# Mutating a nanobody against an anti-sigma factor antagonist

The surface this nanobody covers on its target, an anti-sigma factor antagonist, is mostly helical and mixes hydrophobic side chains with charged and polar ones. All structures and binding outcomes here come from computational prediction, not measurement.

Target: MSPRYGTRFADTGATATLLRITTTTGSGAARIVHLNGQVDQDQRLRLESALERAVADRPPRLVVDLAGLGFCDSTGLNALLKTRIAARAAGLPLVLAAPTSQTRRLLEITGADEVFTIYDSVRAALADTAAHTE

Starting binder: QVQLQESGGGLVQAGGSLRLSCAASGSSYRLQQVGWYRQAPGKEREFVAGILPRRYTFYADSVKGRFTISRDNDTVYLQMNSLKPEDTAVYYCAADLKRRGRSGGEKTYWGQGTQVTVSS

Predicted complex (target, then binder):
Amino acid sequence: MSPRYGTRFADTGATATLLRITTTTGSGAARIVHLNGQVDQDQRLRLESALERAVADRPPRLVVDLAGLGFCDSTGLNALLKTRIAARAAGLPLVLAAPTSQTRRLLEITGADEVFTIYDSVRAALADTAAHTE
Amino acid sequence: QVQLQESGGGLVQAGGSLRLSCAASGSSYRLQQVGWYRQAPGKEREFVAGILPRRYTFYADSVKGRFTISRDNDTVYLQMNSLKPEDTAVYYCAADLKRRGRSGGEKTYWGQGTQVTVSS
């Protein structure tokens, strides 16, 4: 018994990537970028390119779904931080959703949790509209 | 009214060093995330380095090991060592500023830029 039975993964073969990135549209036309798998140095360019494209598309809101991201190191964090700066410069709300405990710990150790708005789920992120009055 | 001001640019020979500064006016704000960007003539602006309130730092690959971003109160610095001609650009700081003692109200501001020219 192998925890990998990776050779049987959905016909992925030996060349399957460790990170899969998909995009969906949620309520209010929010753009949701789903990260599934792992992010390390080998996946940096794919992650950065996907996030840059999402910002360039100028959706009303960008949600980065971290629920499927089982491993995130400084490479992933740095990509998110660079994207946050770009999104804010473009006036684009960017939030994080559903970080795993490993990713949450990284955000806390670095203090990134102080600059990102983080929701427990994509549903929560989509439910929180900009209609707040302070 | 808050403004970001870059300083420290200039002309330097390859292999030399410069130290850029970015400061916000007014004691009513705290710097949050701060980043340095640069733009060479005819090229798009690109990320250089960033720093968080708790001093976590991150860098573009092209400058890692040569540039160091740091912060001291409400001033952020970019120490640039081992400069190369391809580092020639206008350098901009971009910062999120948060009003002291208030929730919300964070805004992203850009400086006017400071020219760095590295001669070969």

Numbering runs sequentially along each chain, not by an antibody scheme. At the start, the binder's CDR2 loop lies across the target's N78, L81 and T110, while CDR3 meets the target's R84 and R88. Each mutant is built on the best design so far, which I call the template.

## Q33L, D96F, R99P

With Q33L, D96F and R99P, predicted affinity rises. In CDR1, leucine gives up Q33's hydrogen bonds to the target's R84 and L81 backbone. In CDR3, F96 packs against the target's R84 and R88, replacing salt bridges, while position 99 makes no lasting contact either way. Arginine's long chain and flat tip can suit an aromatic ring, though I can't credit one mutation alone. All three enter the template.

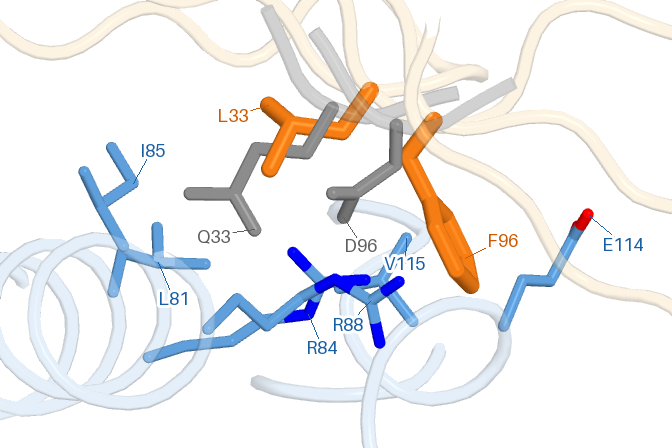
Q33L and D96F near target L81, R84 and R88, with old side chains gray, new ones orange and target residues blue. In every panel, a dashed line is a polar contact in that particular model; the discussion ignores those that don't recur across predictions.

## R30I, R54E, F96D

Here's my read on R30I, R54E and F96D: probably a large loss in predicted affinity. R30 in CDR1 and R54 in CDR2 both lose salt bridges to the target's E114, and the new glutamate likely repels it. D96 trades ring packing for a salt bridge to target R84.

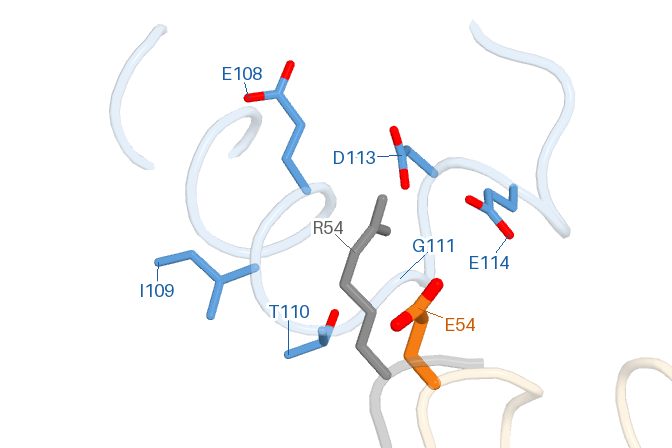
R54E beside target E108, D113 and E114.

## P53Y, Y56A

Computed for P53Y and Y56A, both in CDR2: much weaker binding. Y56 rests against the target's L77, N78, L81 and T110 and hydrogen-bonds to N78, whereas alanine reaches only T110. Y53 loses proline's contacts with target G111 and E114, and neighboring R54 loses its salt bridges.

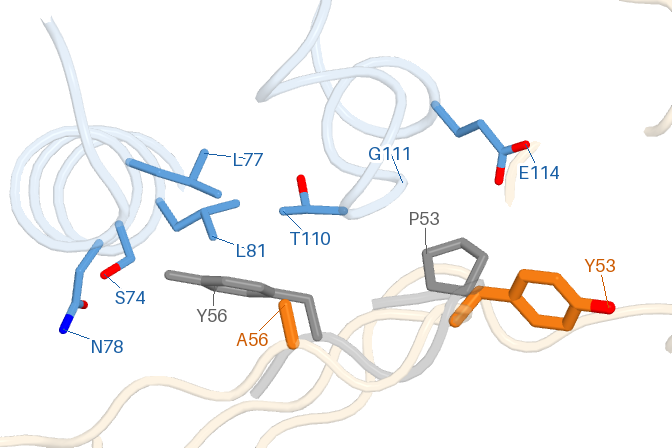
Y56A and P53Y with target N78, L81, T110 and G111.

## Q32L, F96S

The binder is altered by Q32L and F96S, and its predicted grip loosens. Serine hydrogen-bonds to the target's R84 but lacks the ring's packing on R84 and R88. In CDR1, Q32 only grazes the target and L32 makes no lasting contact, so I suspect the missing ring matters more.

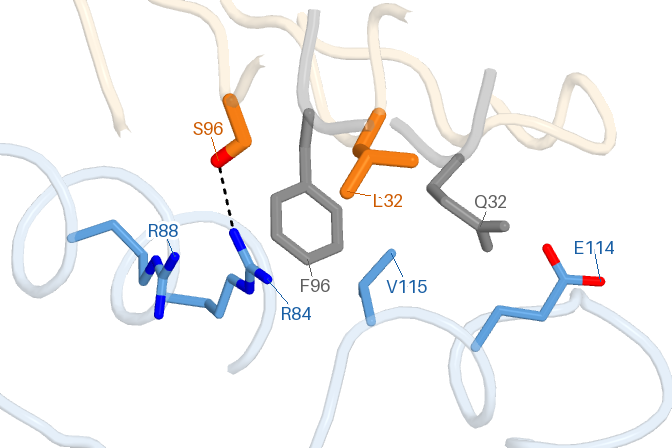
F96S and Q32L with target R84, R88, E114 and V115.

## Y56Q, F58L

My guess from the modelling is that Y56Q with F58L weakens binding greatly. Glutamine keeps the hydrogen bond to target N78 but loses tyrosine's packing, suggesting that bond alone isn't enough. Further along CDR2, L58 still touches the target's L81 but exchanges I85 for K82.

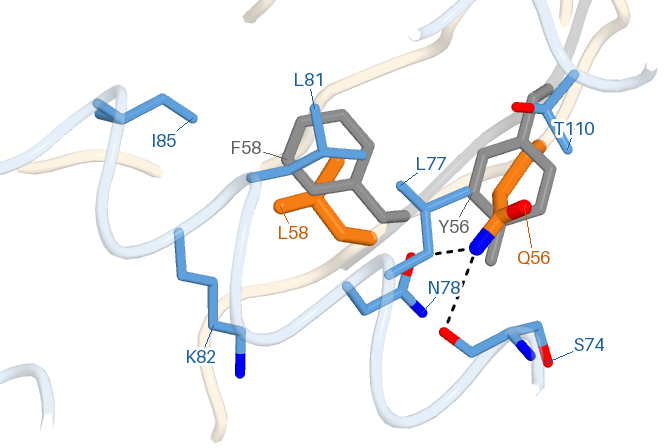
Y56Q and F58L against target N78, L81, K82 and I85.

## P53S, R54K, G104T

The P53S, R54K, G104T form is predicted to grip far less tightly. R54 hydrogen-bonds to the target's E108 backbone, lies against T110 and G111, and pairs with D113 and E114. Here lysine holds none of these, perhaps because serine lacks proline's stiffening of the loop. Position 104 in CDR3 makes no lasting contact.

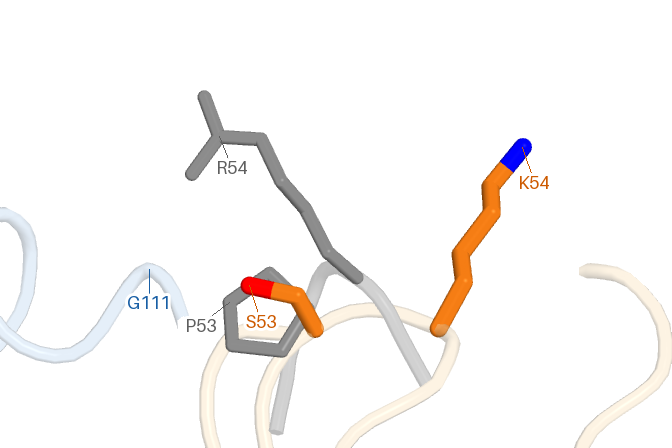
R54K and P53S near target G111, with the old binder laid onto the new pose.

## Q32W, Y56L, F58Q

With Q32W, Y56L and F58Q, predicted affinity falls sharply. The Y56 and F58 rings covering the target's L81 are gone, but the mutant can't be placed reliably, so there are no new contacts to explain the result.

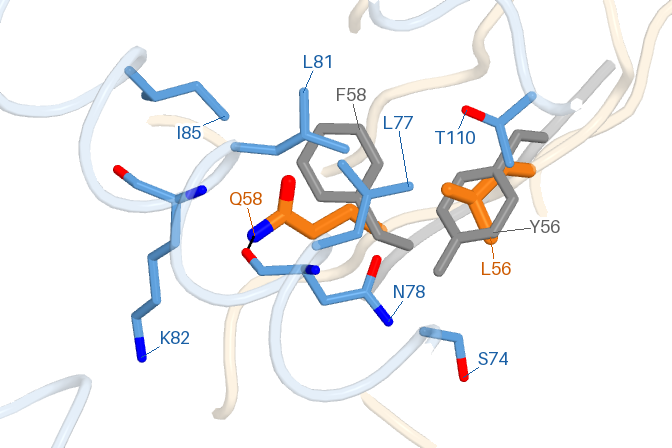
Y56L and F58Q with target N78, L81 and I85.

## Y56F, G104F

My read on Y56F with G104F: probably no real difference in predicted affinity. F56 keeps tyrosine's packing and also reaches the target's S74, so the lost hydrogen bond to N78 looks dispensable, although new CDR3 hydrogen bonds could be compensating. F104 only brushes target H132. The template stays unchanged.

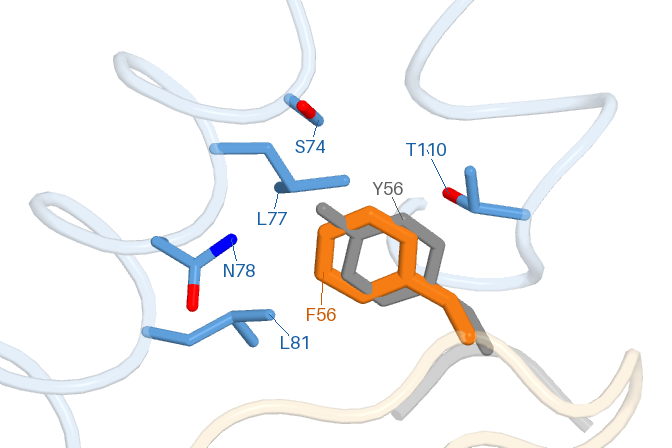
Y56F among target S74, L77, N78, L81 and T110.

## R30K, R54T, G104D

Computed for R30K, R54T and G104D: weaker binding. K30 fails to keep the salt bridge to the target's E114. T54 touches target T110 and hydrogen-bonds to its backbone, but has no charge to offer D113 or E114. D104 makes only glancing contact.

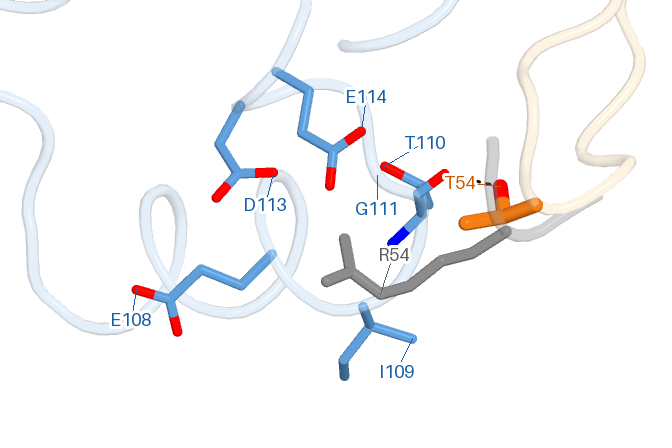
R54T beside target T110, D113 and E114.

## Y56E, F96T

The binder takes on Y56E and F96T, and its modelled grip loosens greatly. Of tyrosine's target partners, E56 keeps only T110, and a charge likely suits that leucine-lined patch poorly. T96 merely skims the target arginines that phenylalanine lies against.

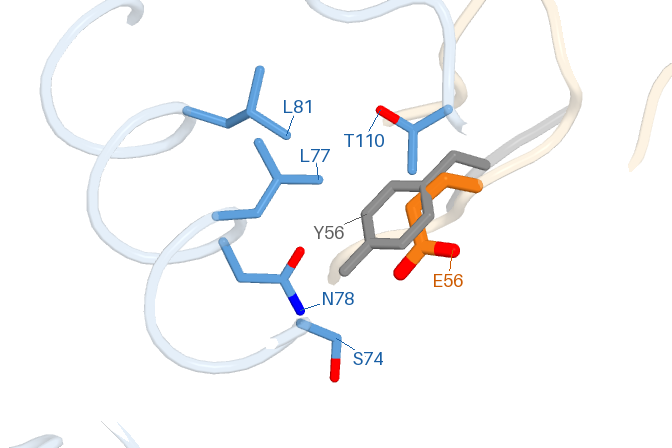
Y56E facing target L77, L81 and T110.

## R30N, Y56S, K107T

I expect R30N, Y56S and K107T to weaken binding severely. N30 loses the salt bridge to target E114, and little S56 reaches only target T110. In CDR3, T107 drops a faint contact with target R88. The binder also shifts, possibly for want of an anchor at 56.

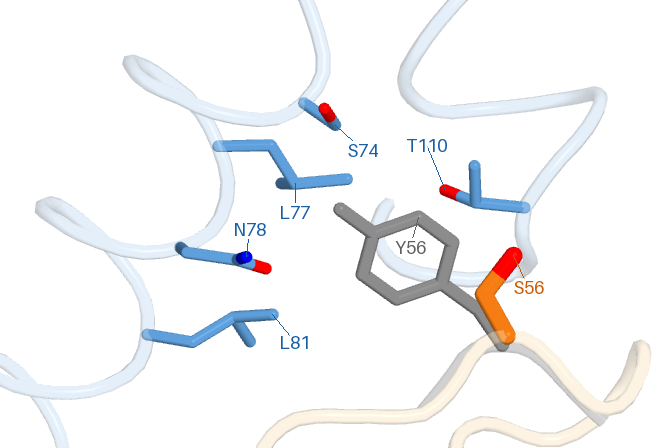
Y56S near target N78, L81 and T110.

## R54K, F96A

The R54K, F96A form grips less tightly in the prediction. Lysine loses arginine's salt bridges but still holds the target's E108 backbone, T110 and G111. A96 no longer reaches target R84 or R88, which again points toward needing a large side chain there.

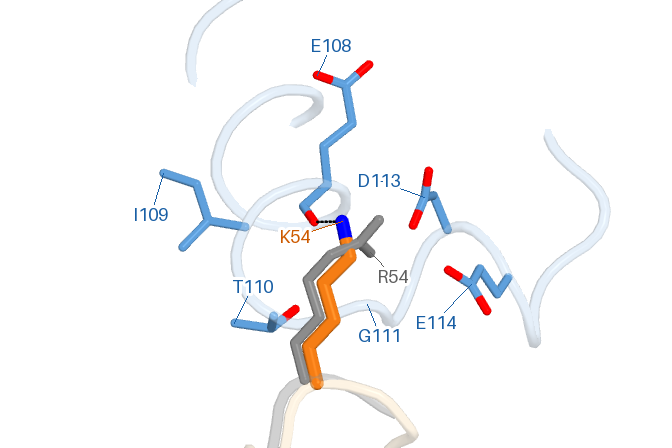
R54K beside target E108, T110 and G111.

## L33H, T57Y, F58L

With L33H, T57Y and F58L, computed affinity drops steeply. Position 33 stays marginal, Y57 in CDR2 loses a slight touch on target N78, and L58 keeps target L81 while swapping I85 for N78. The binder's R30 also loses its salt bridge. These modest changes don't fully explain so large a drop.

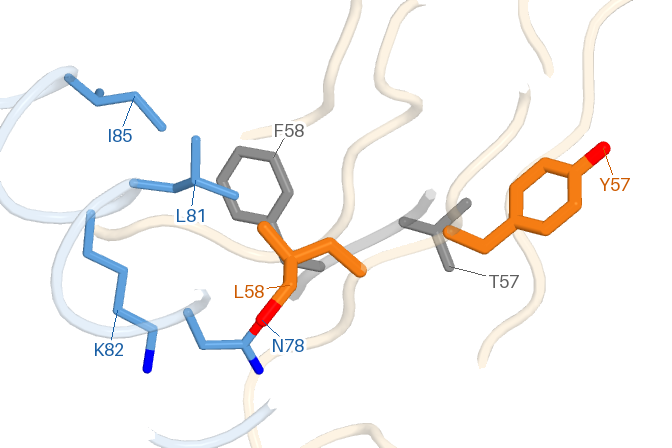
F58L and T57Y with target N78, L81 and I85.

## R30H, Q32L, Y56R

Here's my read on R30H, Q32L and Y56R: probably a large loss in modelled affinity. No dependable bound arrangement emerges, so I can only infer that removing R30's salt bridge and putting a charge by the target's L77 and L81 are costly.

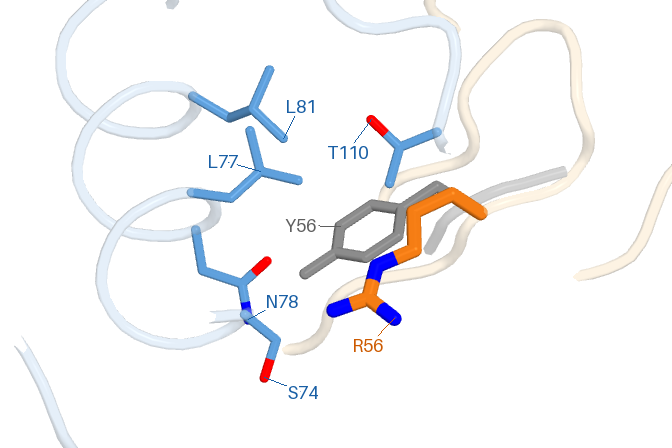
Y56R with target L77, N78 and L81.

## Q32L, R54K

Computed for Q32L with R54K: tighter binding. L32 packs against the target's E114, which glutamine only grazes. K54 gives up the salt bridges but keeps the hydrogen bond to the target's E108 backbone and the contact with T110. The contacts don't clearly explain the gain. Both mutations also appear in poorer mutants, so their companions may be responsible there. This pair joins the template.

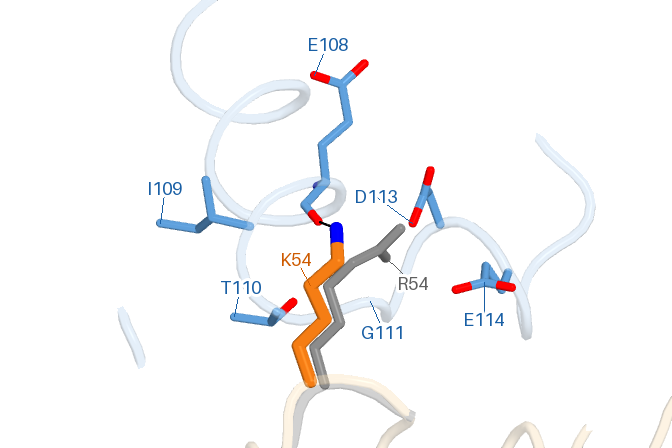
R54K near target E108, T110 and E114.

## L33P, L52M, F58Y

The new template is altered by L33P, L52M and F58Y, and its predicted grip loosens. In CDR2, L52 nestles among the target's L81, T110, A112 and V115, while methionine keeps only L81 and V115. P33 packs against target V115, and Y58 stays on target L81. The binder shifts, and its R30 and L32 lose target E114, which may account for the decline.

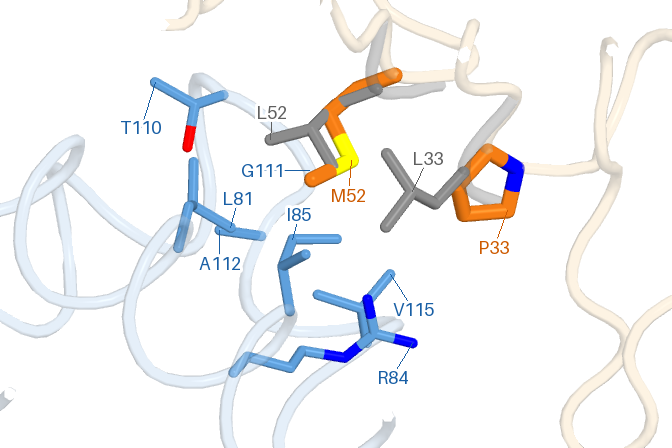
L52M and L33P among target L81, T110, A112 and V115.

## What this target wants

The best design carries Q32L, Q33L, R54K, D96F and R99P. It is predicted to bind far better than the start, with a confidently modelled interface.

Final binder: QVQLQESGGGLVQAGGSLRLSCAASGSSYRLLLVGWYRQAPGKEREFVAGILPKRYTFYADSVKGRFTISRDNDTVYLQMNSLKPEDTAVYYCAAFLKPRGRSGGEKTYWGQGTQVTVSS

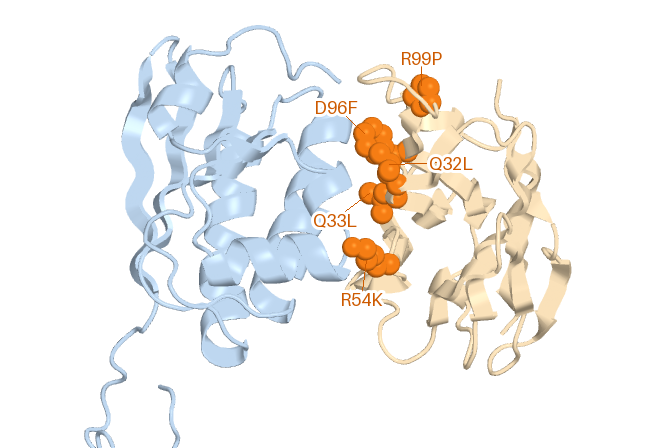
The final complex, with the target pale blue, the binder pale orange and side chains changed from the start as orange spheres.

The predictions favor a hydrophobic CDR2 core of L52, Y56 and F58 around the target's L81. Position 56 appears to need an aromatic ring, either tyrosine or phenylalanine. They also favor F96 against the target's R84, R88 and V115, while framework residues Y37 and F47 cover target I85.

Along the target's acidic stretch, the favored arrangement has R30 and L32 on target E114, P53 on target G111, and K54 reaching the target's E108 backbone. A long, positive side chain seems to suit 54 even without salt bridges.

I would avoid non-aromatic residues at 56 and 58, small or acidic ones at 54 and 96, and replacing R30 or P53. Since every mutant combines mutations, these preferences remain inferences.